# Designing a nanobody against ribonuclease VapC

The target is ribonuclease VapC from Haemophilus influenzae.

Target sequence: MLKYMLDTNIVIYVIKRRPLEILSRFNQNAGKMCVSSITVAELYYGAEKSEYPERNIAVIEDFLSRLTILDYQPKHAAHFGNIKAELSKQGKLIGENDIHIAAHARSEGLILVSNNLREFERVIALRTENWV

Starting nanobody, numbered sequentially: QVQLVESGGGLVQPGGSLRLSCAASRSLSDFVVMGWYRQAPGKERESVASHFDGGSTKYADSVKGRFTISRDNAKNTVYLQMNSLKPEDTAVYYCTTLDLVTLKSSWGQGTQVTVSS

This is the structural model for those sequences.
């Protein structure tokens, strides 16, 4: 049923810019999209530090109400260790939360949707798409 | 558990083409993903291309439009077609796969590609 995991950047982009083509893709893929609980944590942090925390939390919660949120579990952490070690051997570490999200998507067999695929191109065996 | 043997490397002039082959000791249908890595002298290794069992592919930005990964299930072989080669493509190229349940990787011995005039 689930096919796509959205990264934090694409979620923020969609919330802020409301691009019609991406919103159309969201509607076409209803029930097939999820986010990691790691992304949810990042979104709440961004809202809490913003000028209007209560307003931004409400926006985030409304957006998230239409998505499945996947809990981060030990099997995802195993993929995290594997990915982080490999990226370290490549000398190309990326942000810690991006590694967690990549690990979550890869371990679940999901396609990671992002508007910044450069961060994830070095993650072996990760399917990715840019919807922007 | 799987043996991977690369071939097809060599010396080529800038703008030239090469096709790398990776022969697998088992059916390619056993693998979710097959890929190519490369490592240049004094550089970190990098993923170049991946081919997933559903037919989708992924490429490093530096090779998009120039390299094509494909597979031939009848020959248990994965290919990397490299066109418009540049000196910065010079590296040892490795065929790889990763078991996504056990997290064990398999690598070939590598084949040298050298792009120079």
């Amino acid at each position: 049923m689930l096919k796509y995991m959205l990264d934090t950047n694409i979620v923020i982009y969609v919330i802020k810019r409301r691009p019609l083509e991406i919103l159309s893709r969201f509607n076409q893929n209803a029930g097939k999209m999820c986010v990691s609980s790691i992304t949810v944590a990042e979104l709440y942090y961004g809202a809490e530090k913003s000028e209007y925390p209560e307003r931004n939390i409400a926006v985030i919660e409304d957006f998230l109400s239409r998505l499945t949120i996947l809990d981060y579990q030990p099997k995802h952490a195993a993929h995290f260790g594997n990915i982080k070690a490999e990226l370290s051997k490549q000398g190309k570490l990326i942000g810690e939360n991006d590694i967690h999200i990549a690990a979550h998507a890869r371990s679940e067999g999901l396609i990671l949707v992002s508007n910044n695929l450069r961060e994830f191109e070095r993650v072996i065996a990760l399917r990715t798409e840019n919807w922007v | 558990q799987v043996q991977l043997v690369e071939s097809g490397g060599g010396l080529v002039q800038p703008g030239g083409s090469l096709r790398l082959s990776c022969a697998a000791s088992r059916s390619l249908s056993d693998f979710v993903v097959m890929g190519w890595y490369r490592q240049a002298p004094g550089k970190e290794r990098e993923s170049v291309a991946s081919h997933f069992d559903g037919g989708s592919t992924k490429y490093a930005d530096s090779v998009k439009g120039r390299f094509t990964i494909s597979r031939d299930n009848a020959k248990n072989t994965v290919y990397l077609q490299m066109n418009s080669l540049k000196p910065e493509d010079t590296a040892v190229y490795y065929c790889t796969t990763l078991d996504l349940v056990t997290l064990k990787s398999s690598w070939g011995q590598g084949t040298q590609v050298t792009v120079s005039s």

Every structure and binding outcome here comes from prediction, and nothing is measured.

## Round 1

Problem: Is p.Val33Ala + p.Ser105Thr predicted to raise the starting nanobody's affinity?

Solution: Yes, predicted affinity improves, making this the parent sequence for further swaps. In CDR1, Ala33 keeps valine's contact with target Ala125. In CDR3, Ser105 has no steady partner, whereas Thr105 hydrogen-bonds to target Asn82 and rests against Glu86. The binder also shifts: its Thr96 and Leu98 reach target Ile124 and Arg106, while its Tyr37 and Arg45 lose polar bonds to Glu86. Neither swap can take sole credit.

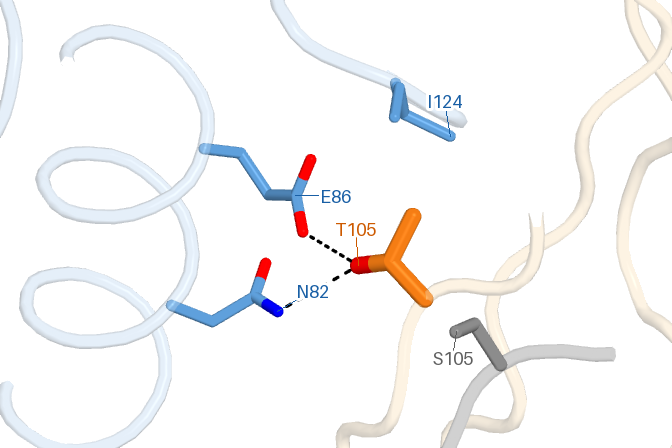
The p.Ser105Thr swap near target Asn82, Glu86 and Ile124, with the old side chain gray, the new orange and target residues blue. The close-ups each come from a single predicted structure, whose polar contacts are dashed; the text follows the consensus of the predictions, so the two can differ.

## Round 2

Problem: Is p.Leu98Phe + p.Leu103Ala a poorer predicted binder than the parent sequence?

Solution: Yes, much poorer, so both leucines stay. In CDR3, Leu98 lies against target Arg106 and Ala125, and Leu103 against Ala78 and His79. The variant cannot be placed reliably. Phenylalanine may crowd its site, or alanine may leave a gap.

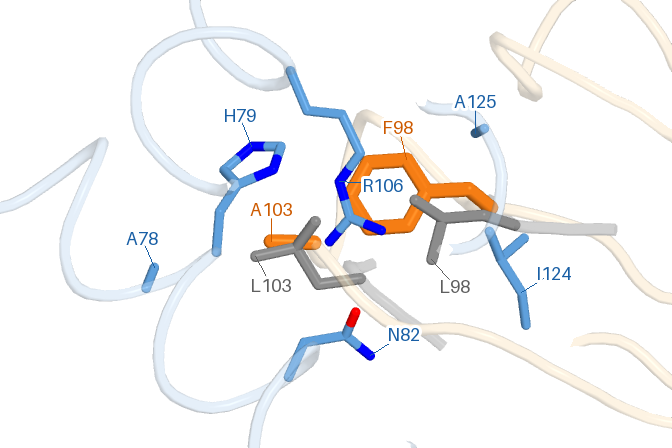
The p.Leu98Phe + p.Leu103Ala swaps near target Ala78, His79, Arg106 and Ala125.

## Round 3

Problem: Would p.Lys58Thr be expected to bind less well than the parent sequence?

Solution: Yes, far less well, and it is dropped. Lys58 in CDR2 hydrogen-bonds to target Thr128, whereas the variant finds no dependable binding position. Threonine is polar too, but probably too short to reach.

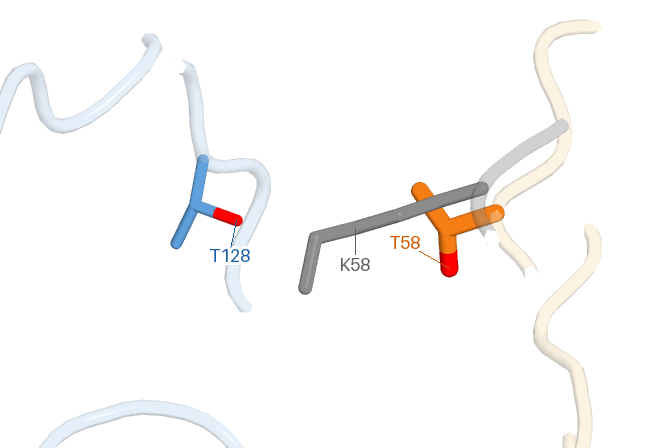
The p.Lys58Thr swap near target Thr128.

## Round 4

Problem: Is p.Asp53Trp a predicted gain-of-affinity swap?

Solution: No, predicted affinity falls sharply, so Asp53 stays. This CDR2 aspartate forms a salt bridge with target Arg127. Tryptophan removes the charge and adds bulk, either of which could explain why the modelled complex becomes uncertain.

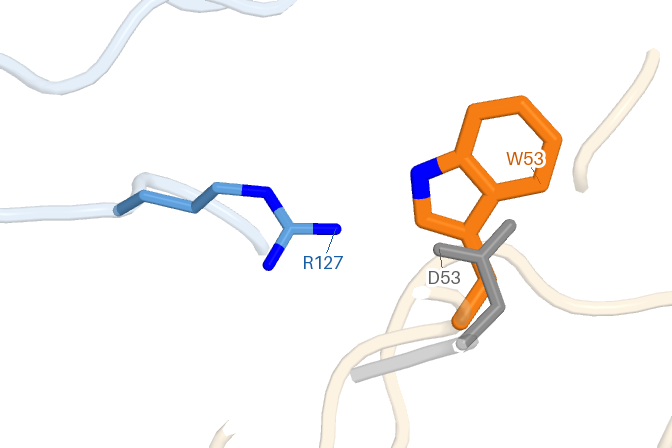
The p.Asp53Trp swap near target Arg127.

## Round 5

Problem: Is p.Thr96Asp + p.Leu103Trp a poorer binder than the parent sequence in the model?

Solution: Yes, a far poorer predicted binder, and both swaps are discarded. No convincing complex emerges. Replacing CDR3's Thr96 could put a charge against hydrophobic target Ile124, while tryptophan may overfill Leu103's place beside target Ala78 and His79.

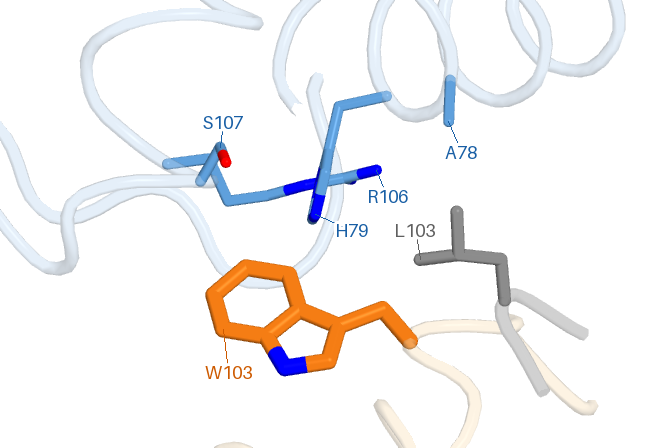
The p.Leu103Trp swap near target Ala78, His79 and Arg106.

## Round 6

Problem: Would p.Met34Thr + p.Gly54Asp be predicted to bind less well than the parent sequence?

Solution: No, about as well, so the parent sequence stands. CDR1 position 34 has no lasting target contact with either side chain. In CDR2, Asp54 adds a salt bridge to target Arg127 where glycine has no steady partner. The contacts do not explain why the pair brings no net benefit.

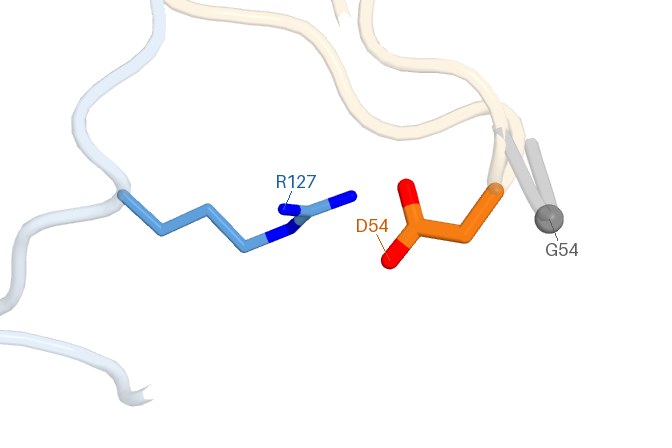
The p.Gly54Asp swap near target Arg127.

## Round 7

Problem: Does p.Ala33Val + p.Asp53Glu raise computed affinity?

Solution: No, computed affinity drops steeply, and neither swap is kept. Binder Ala33 touches target Ala125 and Asp53 pairs with target Arg127, but the variant's placement is unreliable. Glutamate keeps the charge yet may be too long. Valine, although present at the start, might also suit the shifted binder poorly.

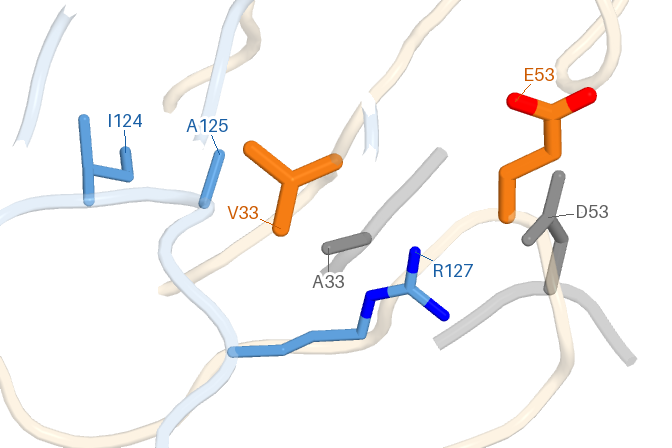
The p.Ala33Val + p.Asp53Glu swaps near target Ile124, Ala125 and Arg127.

## Round 8

Problem: Is p.Leu98Ile + p.Thr105Val a weaker predicted binder than the parent sequence?

Solution: Yes, much weaker, and it is set aside. The model offers no trustworthy arrangement. Valine lacks the hydroxyl that Thr105 can offer target Asn82, and isoleucine branches closer to the backbone than leucine, possibly spoiling the fit against target Arg106 and Ala125.

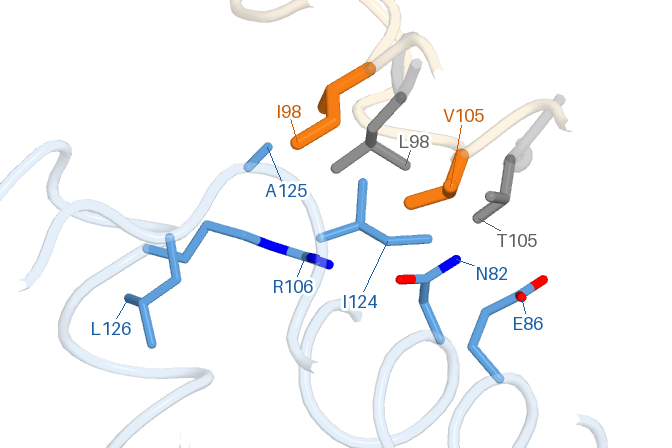
The p.Leu98Ile + p.Thr105Val swaps near target Asn82, Glu86, Arg106 and Ala125.

## Round 9

Problem: Would p.Thr96Ile bind less well than the parent sequence, by prediction?

Solution: Yes, far less well, so Thr96 remains. It rests against target Ile124, which might seem to invite a greasier partner, yet the variant has no well-defined binding position. Space may be tight, or the hydroxyl may support the binder's loop.

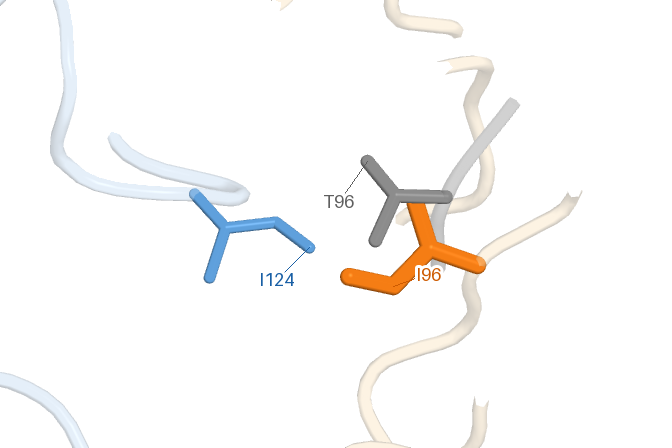
The p.Thr96Ile swap near target Ile124.

## Round 10

Problem: Is p.Phe52Ile + p.Thr97Ser expected to increase affinity?

Solution: No, expected affinity is greatly reduced, and the pair is dropped. Phe52 in CDR2 spans target Ala125, Leu126 and Arg127, while Thr97 in CDR3 only grazes target Ile124. The variant's docking is uncertain. Losing the broad ring is the likelier cause, though it is not tested alone.

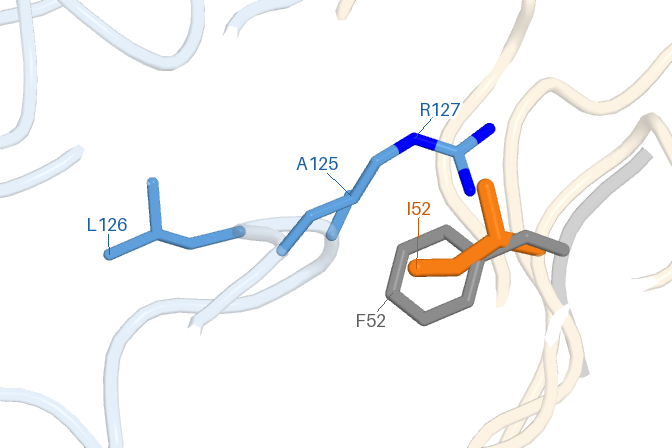
The p.Phe52Ile swap near target Ala125, Leu126 and Arg127.

## Round 11

Problem: Is p.Lys58Gln a poorer predicted binder than the parent sequence?

Solution: No, it is a better one and becomes the parent sequence. Where lysine bonds to target Thr128, glutamine hydrogen-bonds to the backbone of both Leu126 and Thr128 and lies against Arg127. Its amide can donate and accept hydrogen bonds, which suits exposed backbone, and it probably has the reach that threonine lacks.

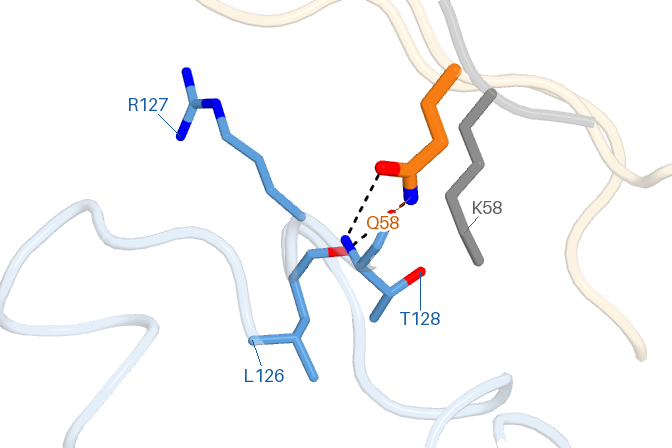
The p.Lys58Gln swap near target Leu126, Arg127 and Thr128.

## Round 12

Problem: Would p.Gly54Asp + p.Leu103Ile be expected to bind less well than the parent sequence?

Solution: No, it is predicted to bind better, and both swaps carry forward. Asp54 again pairs with target Arg127. Ile103 keeps leucine's contacts with target Ala78 and His79 and now nestles against Asn82. Binder Thr105 gains a hydrogen bond to target Glu86, while Thr96 leaves target Ile124. Round 6 might point to isoleucine, but its parent sequence and companion swap differ, so credit stays unresolved.

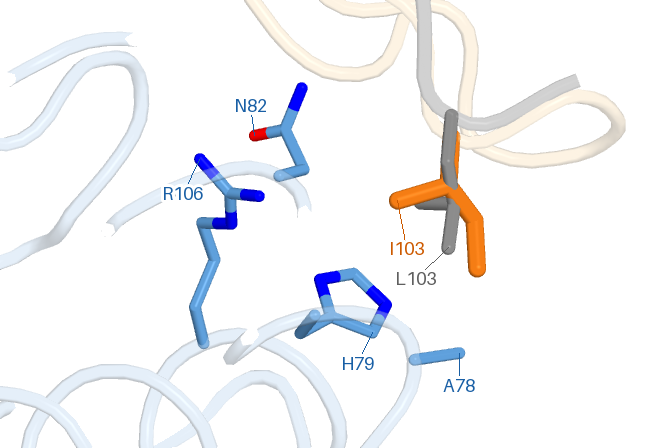
The p.Leu103Ile swap near target Ala78, His79, Asn82 and Arg106.

## Round 13

Problem: Is p.Leu100Lys + p.Lys104Arg a gain-of-affinity change in the model?

Solution: Yes, modelled affinity improves, giving a new parent sequence. In CDR3, Lys100 gives up leucine's faint contact with target His79, and Arg104 only brushes target Asn82, as lysine does. Binder Glu44 loses a salt bridge to target Arg122, and Ile103 leaves target Ala78. These contacts do not account for the gain.

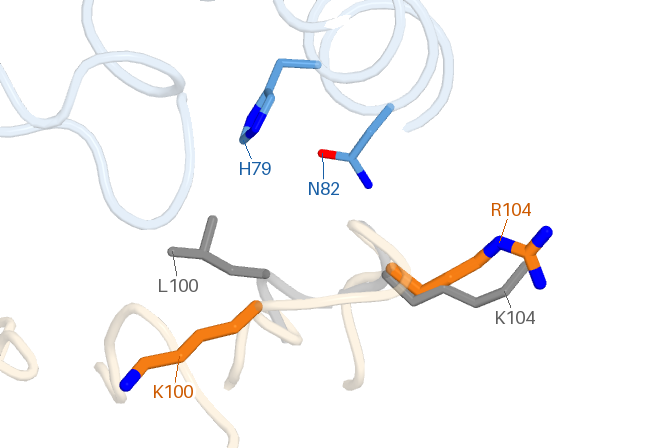
The p.Leu100Lys + p.Lys104Arg swaps near target His79 and Asn82.

## Round 14

Problem: Is p.Val32Ala + p.Leu98Ile a poorer computed binder than the parent sequence?

Solution: Yes, much poorer, so neither swap stays. In CDR1, Ala32 loses valine's light touch on target Ala125. Ile98 merely skims target Asn82, Arg106 and Ala125, and binder Phe52 slips off target Leu126. Together with round 8, this suggests that leucine's shape matters, although isoleucine is never tested alone.

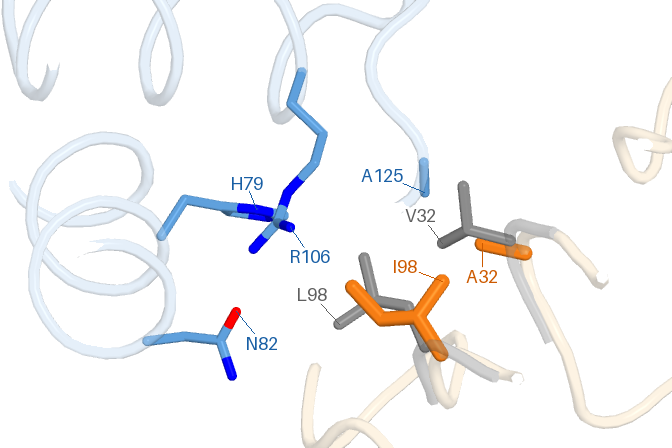
The p.Val32Ala + p.Leu98Ile swaps near target Asn82, Arg106 and Ala125.

## Round 15

Problem: Would p.Val32Ala + p.Phe52Pro be predicted to bind less well than the parent sequence?

Solution: Yes, far less well, and it is discarded. Ala32 again misses target Ala125. Pro52 keeps target Arg127 but loses Ala125 and Leu126, and binder Gln58 loses its bond to the Leu126 backbone. Proline probably covers too little surface, though Ala32 may contribute.

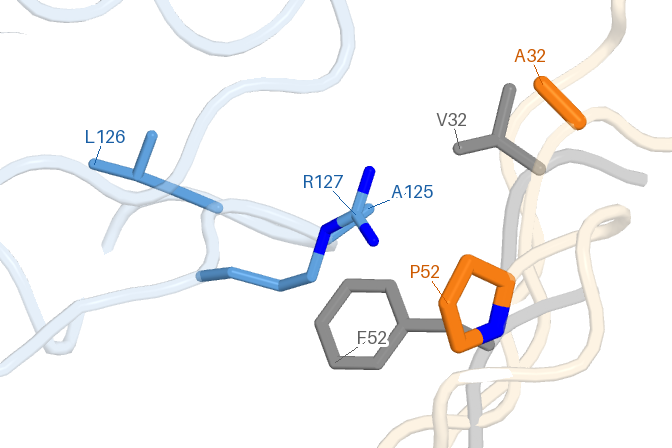
The p.Val32Ala + p.Phe52Pro swaps near target Ala125, Leu126 and Arg127.

## Round 16

Problem: Is p.Ala33Pro + p.Phe52Tyr predicted to raise affinity?

Solution: No, predicted affinity falls a long way, and the parent sequence stands. Pro33 still touches target Ala125, but Tyr52 retains only target Arg127, and binder Gln58 again lets go of target Leu126. Tyrosine's hydroxyl may not fit, or proline may distort CDR1.

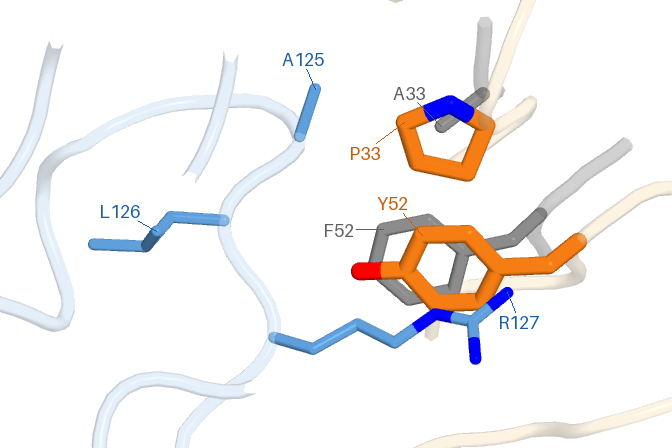
The p.Ala33Pro + p.Phe52Tyr swaps near target Ala125, Leu126 and Arg127.

## What the predictions favor

The best design comes from round 13 and is predicted to bind far better than the start, with a confidently modelled interface. It carries p.Val33Ala + p.Gly54Asp + p.Lys58Gln + p.Leu100Lys + p.Leu103Ile + p.Lys104Arg + p.Ser105Thr.

Final sequence: QVQLVESGGGLVQPGGSLRLSCAASRSLSDFVAMGWYRQAPGKERESVASHFDDGSTQYADSVKGRFTISRDNAKNTVYLQMNSLKPEDTAVYYCTTLDKVTIRTSWGQGTQVTVSS

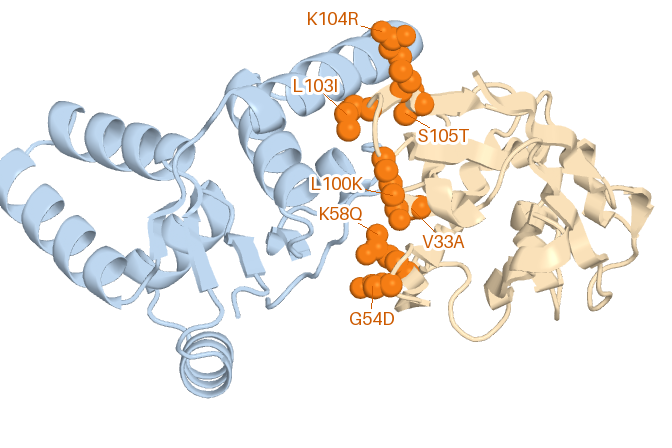
The final complex, with the target pale blue, the binder pale orange and side chains that differ from the start as orange spheres.

Along the target loop from Ile124 to Thr128, the predictions favor closely fitted side chains: binder Ala33 and Leu98 on Ala125, Phe52 across Ala125 to Arg127, short acidic Asp53 and Asp54 beside Arg127, and Gln58's amide on the backbone.

On the target helices, they favor binder Leu98 against Arg106, medium-sized hydrophobic Ile103 against His79 and Asn82, and Thr105's hydroxyl by Glu86. From the binder's framework, aromatic Tyr37 and Trp107 cover target Ile124, Trp107 also bonds to Glu86, and Glu44 pairs with target Lys92.

The predictions disfavor tryptophan at binder position 53, threonine at 58 and isoleucine at 96. With less certainty, because the swaps come in pairs, they also argue against replacing Val32, Phe52 or Leu98, lengthening Asp53, putting a charge at 96, removing Thr105's hydroxyl, or making 103 very small or very large.